The target was an AIG1-type G domain-containing protein from Adineta ricciae: MAQTLIKTKLNLIPLKYKSCAVVVGKTGVGKSVLIGGLCRSNENFRNTVVHGDVTFCLIDSPGIDTLRQTPENWNLLRNALTAKCINTIFVIIKYDFSLERMLEDFNEIRRLMGKFSTRFVVMVSHWDAAQEPNEDFRKICSSFENICSNVIFYSMDSPKNDLAGLMYGCICHMSRDKLTISDEEFSKWKEQY

The starting design was an 80-residue minibinder: MSEEEREVALIYIKGLLRQYVYGLPVDPKLAYKSAVKFYLKQGKTLEDMKEVYELFKKEVPDEKLKEEFEVFLKIFEEES

The site centered on a largely hydrophobic target surface running from Trp127, Phe137 and Phe153 to Leu166, Tyr168, Cys172 and His173. The binder's first helix lay along the target helix bearing Asp162 and Leu166, the following loop covered the target's Trp127 and Phe137, and the second helix reached from target Arg138 to His173. Nothing here was measured; every structure and outcome was predicted.

The first variant carried Glu7Arg, at a first-helix position with no stable target contact. Predicted engagement improved over the starting design. The arginine rested against target Ile13, so its long aliphatic stem probably added useful packing. This variant became the incumbent, the best design so far and the parent of the next variant.

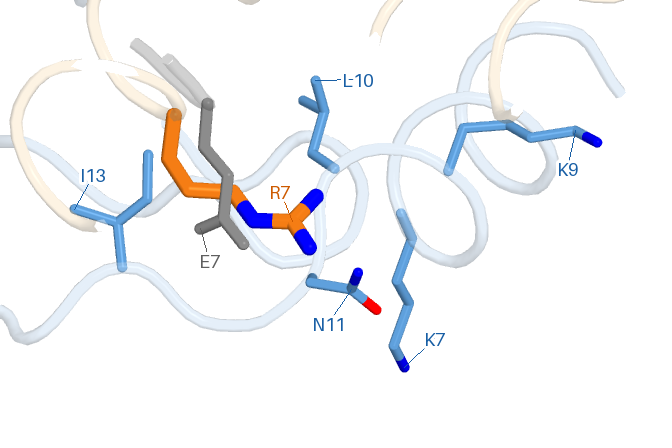
Glu7Arg is shown with the old side chain in gray, the new one in orange, and target residues including Leu10 and Ile13 in blue. In every panel, a dashed line is a polar contact in that particular model; some don't hold up in repeat predictions, and the text doesn't count them.

Ile11Met replaced a first-helix residue touching target Tyr168, and was paired with Glu59Trp in the third helix, where the glutamate had no lasting target contact. In silico, the pair lowered affinity sharply. No reliable bound arrangement emerged, so contacts could not explain the loss, and both substitutions were dropped.

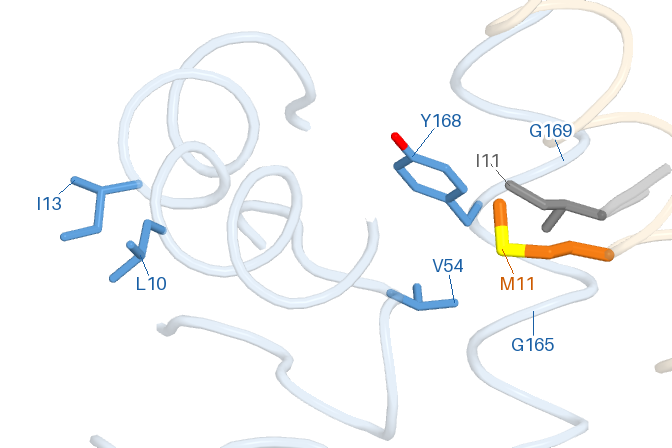
Ile11Met is shown near target Val54, Gly165 and Tyr168.

Leu24Phe changed a loop residue lying against target Trp127 and Phe153. In its presence, modelled binding appeared essentially unaffected. The ring kept those partners and reached target Tyr154, but the added contact brought no clear benefit, and leucine stayed.

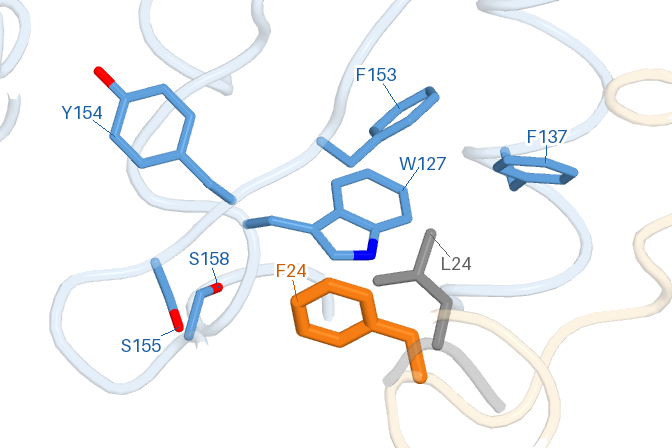
Leu24Phe is shown with target Trp127, Phe153 and Tyr154.

Tyr12Phe and Arg18Lys came together in the first helix. The tyrosine had touched target Leu166, Gly169 and His173, while the arginine formed a salt bridge with target Asp162. Set against the incumbent, the variant was inferior in predicted binding and was discarded. Both new residues kept the old partners, leaving the decline unexplained by contacts.

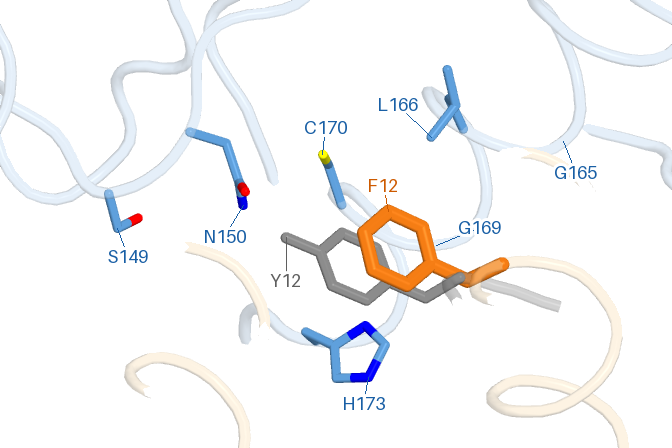
Tyr12Phe is shown with target Leu166, Gly169 and His173.

The next variant combined Val8Ile, Ile11Val and Ser34Asp. Binder Val8 had touched target Cys172 and His173, the original isoleucine met target Tyr168, and the second-helix serine hydrogen-bonded to the backbone of target Ser149. Computed engagement was reduced, so the incumbent stood. Position 8 lost target His173, position 11 shifted to target Val54 and Gly165, and the aspartate only grazed the serine's former partner. Binder Lys37 also lost its salt bridge to target Glu145. The missing polar interactions may have mattered, though no substitution was isolated.

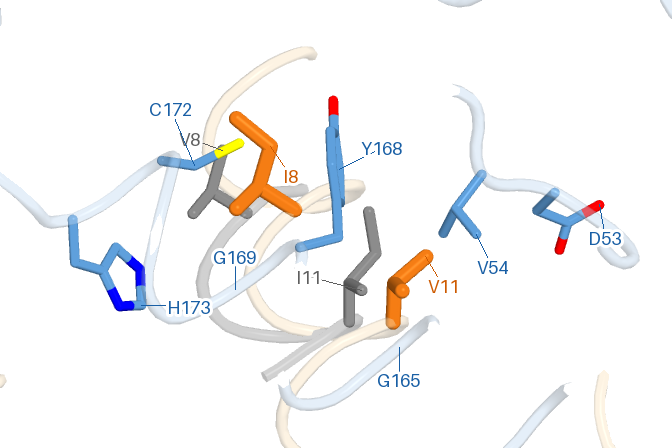
Ile11Val and Val8Ile are shown with target Val54, Gly165, Tyr168, Cys172 and His173.

Gln42Lys altered a second-helix residue that only brushed target His173. The calculation indicated no real change in affinity. The lysine hydrogen-bonded to that histidine's backbone while binder Val8 lost contact with the same residue, perhaps an even trade. The incumbent was retained.

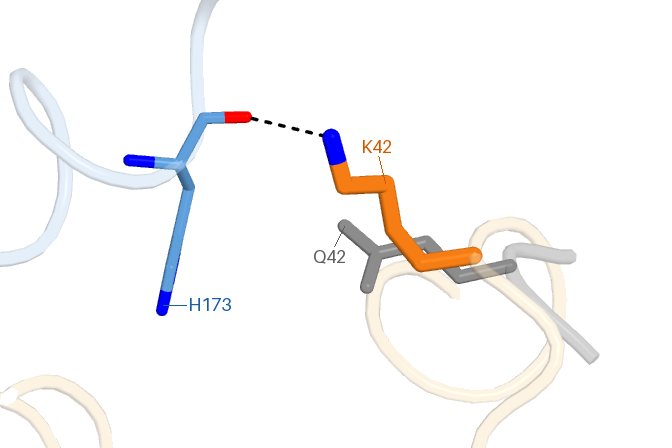
Gln42Lys is shown beside target His173.

Glu4Trp put a large ring early in the first helix, where the glutamate had skimmed target Arg176. With the tryptophan present, predicted binding looked much the same, and it was not kept. Although binder Ile11 gained contact with target Val54, the ring only grazed target Tyr168 and Cys172, probably burying little surface.

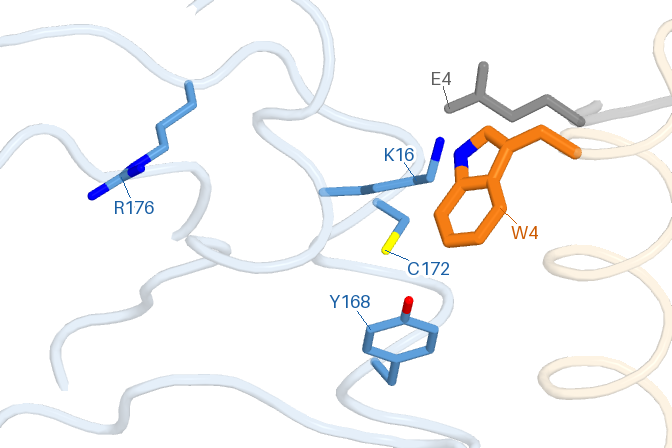
Glu4Trp is shown near target Tyr168, Cys172 and Arg176.

Ile11Met returned alongside Val26Gln. The isoleucine had touched target Tyr168, and the loop valine sat against target Pro133, Asn134 and Phe137. Compared with the incumbent, modelled binding was far inferior, and the variant was rejected. No trustworthy complex was obtained. A polar amide may have suited the valine's largely nonpolar niche poorly, but the methionine, now present in two large losses, was also suspect.

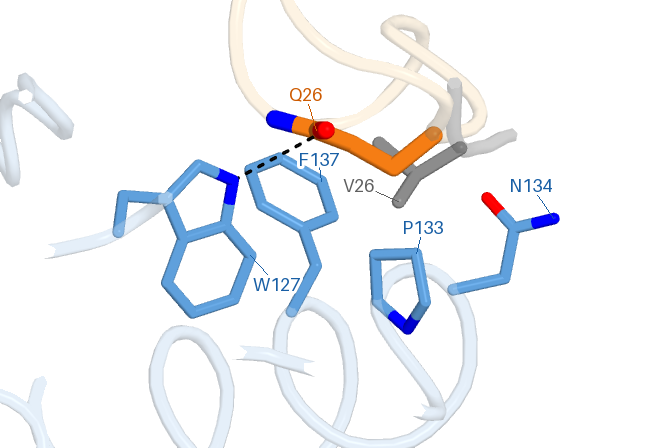
Val26Gln is shown with target Trp127, Pro133, Asn134 and Phe137.

Arg7Gln, Gly15Trp and Val26Asn followed. The arginine had rested on target Ile13, the first-helix glycine lay just within reach of target Asp162 and Leu166, and the valine occupied the same niche as before. Predicted engagement fell steeply, and none was carried forward. Again the binder could not be placed with confidence. Crowding by tryptophan or a polar group at position 26 were plausible causes, but could not be separated from the loss of arginine.

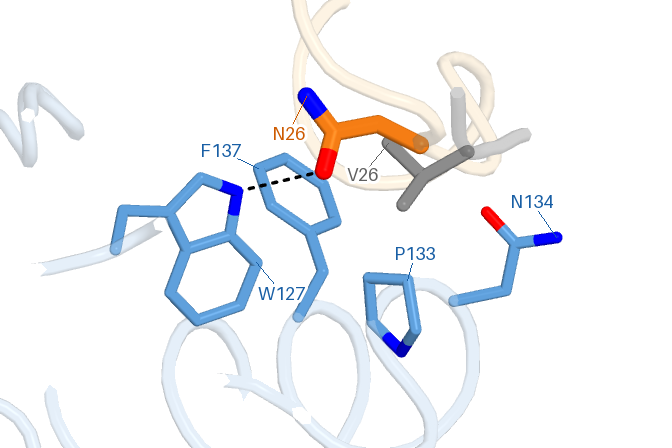
Val26Asn is shown with target Trp127, Pro133, Asn134 and Phe137.

Another variant joined Glu4Gln, Tyr12Phe and Leu24Ile. On the target, the glutamate had brushed Arg176, the tyrosine touched Leu166, Gly169 and His173, and the leucine met Trp127 and Phe153. In silico, affinity hardly moved, and the incumbent remained. The glutamine made no stable contact, while the phenylalanine and isoleucine kept the old partners and added target Asn150 and Phe137, respectively. This hinted that Arg18Lys had caused the earlier decline with Tyr12Phe, although compensation here was also possible.

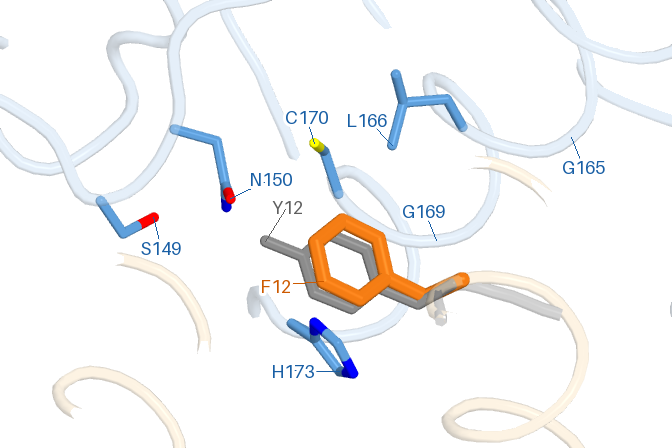
Tyr12Phe is shown with target Asn150, Leu166, Gly169 and His173.

Gln19Met was then paired with Gln42Lys. Binder Gln19, in the first helix, had leaned on target Leu166, and binder Gln42 scarcely reached target His173. In their presence, predicted binding appeared greatly enhanced. The binder shifted, with the methionine lying against target Tyr154, Asp162, Leu163 and Leu166, and the lysine against target His173. Binder Ile11, Pro25 and Leu30 gained contacts, while binder Tyr12 and Phe38 lost some packing. Since Gln42Lys alone had been neutral, the likely driver was a flexible, nonpolar methionine filling a mostly hydrophobic recess, though the two may have cooperated. Both entered the new incumbent.

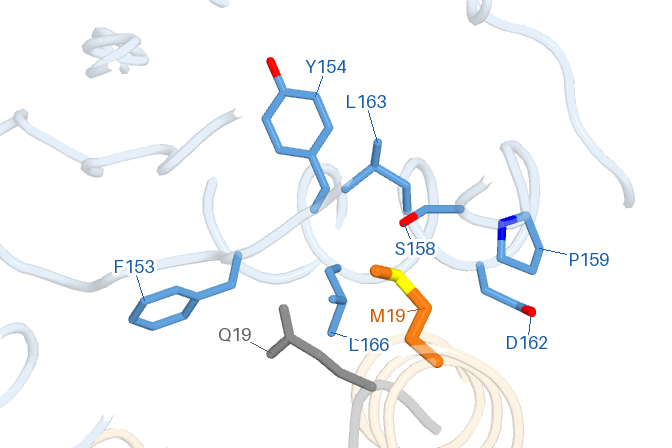
Gln19Met is shown with target Tyr154, Asp162, Leu163 and Leu166.

Leu24Phe was tried again on this background, where the leucine already touched target Trp127, Phe153 and Tyr154. Set against the new incumbent, the variant was practically indistinguishable in computed binding. The ring met the same partners, suggesting that leucine already covered this patch adequately, and it was not adopted.

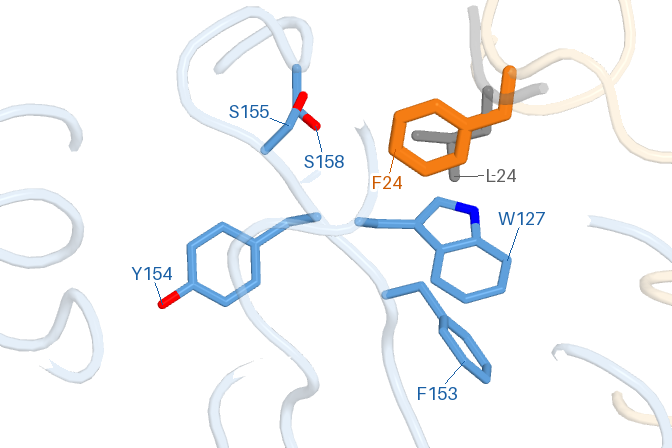
Leu24Phe is shown beside target Trp127, Phe153, Tyr154 and Ser158.

Ser34Pro replaced a serine that now rested against target Phe137. Predicted engagement was comparable to the incumbent's. The proline touched target Cys141 instead, apparently an even exchange despite its tendency to disturb helices. Serine stayed.

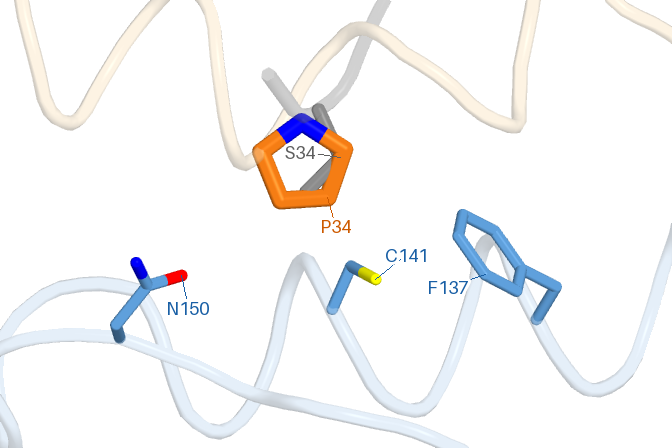
Ser34Pro is shown with target Phe137, Cys141 and Asn150.

Ile11Ala, Asp27Leu and Ser34His came next. The isoleucine had touched target Val54, Gly165 and Tyr168, the loop aspartate used its backbone to hydrogen-bond to target Asn134, and the serine met target Phe137. Together, the substitutions were predicted to raise affinity, and all three passed into the incumbent. The histidine lay against target Phe137 and Cys141 and hydrogen-bonded to target Asn150 and the backbone of Val151. The leucine kept the backbone bond and added packing on target Asn134, whereas the alanine made only glancing contacts. Binder Arg7 gained a salt bridge to target Asp53, while binder Lys37 lost its bridge to target Glu145. A ring able both to pack and to hydrogen-bond offered a plausible explanation, but the credit belonged to the set.

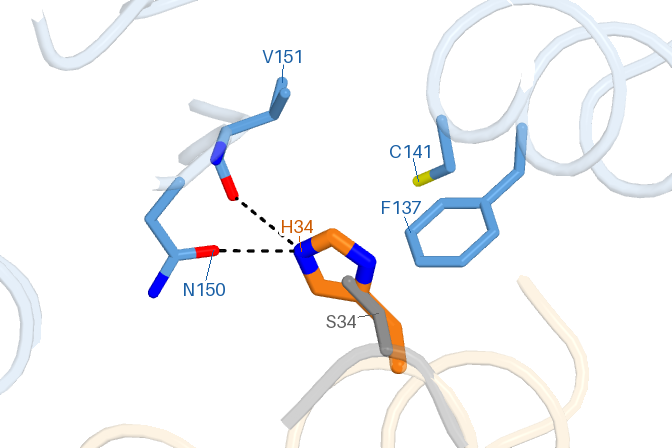
Ser34His is shown with target Phe137, Cys141, Asn150 and Val151.

Lys14Pro, Leu24Val and Leu30Ala were then combined. The first-helix lysine had grazed target Asp162, the loop leucine touched target Trp127 and Phe153, and the second-helix leucine met target Asn134, Phe137 and Arg138. With these substitutions, modelled binding appeared greatly diminished, and the incumbent held. The valine moved to target Asp157 and formed a backbone-to-backbone hydrogen bond with target Ser158, the alanine kept only target Phe137, and binder Arg7 lost its salt bridge. Smaller hydrophobic side chains and a mid-helix proline probably combined to unseat the binder.

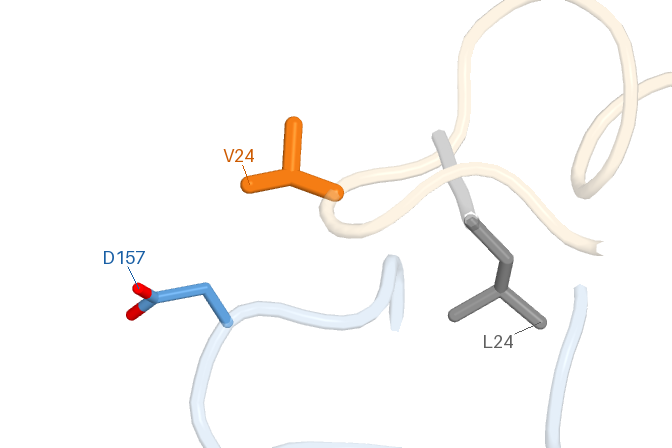
Leu24Val is shown near target Asp157, with the old binder superimposed on the new pose.

The best design overall carried Glu7Arg, Ile11Ala, Gln19Met, Asp27Leu, Ser34His and Gln42Lys. Its interface was confidently modelled, and its predicted binding was far better than that of the starting design.

Its sequence was: MSEEERRVALAYIKGLLRMYVYGLPVLPKLAYKHAVKFYLKKGKTLEDMKEVYELFKKEVPDEKLKEEFEVFLKIFEEES

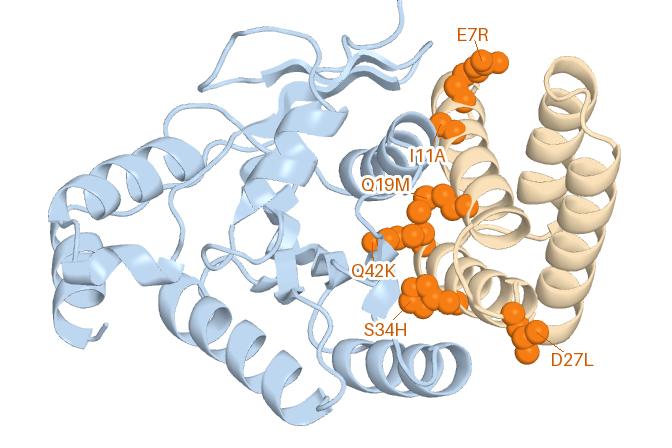
The whole final complex is shown with the target in pale blue, the binder in pale orange, and side chains that differ from the start as orange spheres.

For this target, the predictions favored a hydrophobic center with well-placed polar interactions around it. On the binder's first helix, that meant methionine at 19 against target Leu163 and Leu166, an aromatic ring at 12 over target Gly169, and arginines at 7 and 18 facing target Asp53 and Asp162. Nonpolar binder residues at 24, 26 and 30 covered the target's Trp127, Phe137 and Phe153, with no gain from enlarging position 24. Histidine at 34, leucine at 27 and alanine at 11 were favored as a group, while binder Phe38, Tyr39 and Lys42 gathered around target His173. The predictions disfavored combinations that put methionine at 11, a polar amide at 26, bulk at 15, lysine at 18, aspartate at 34, or proline at 14 with smaller residues at 24 and 30, although none of these was tested alone.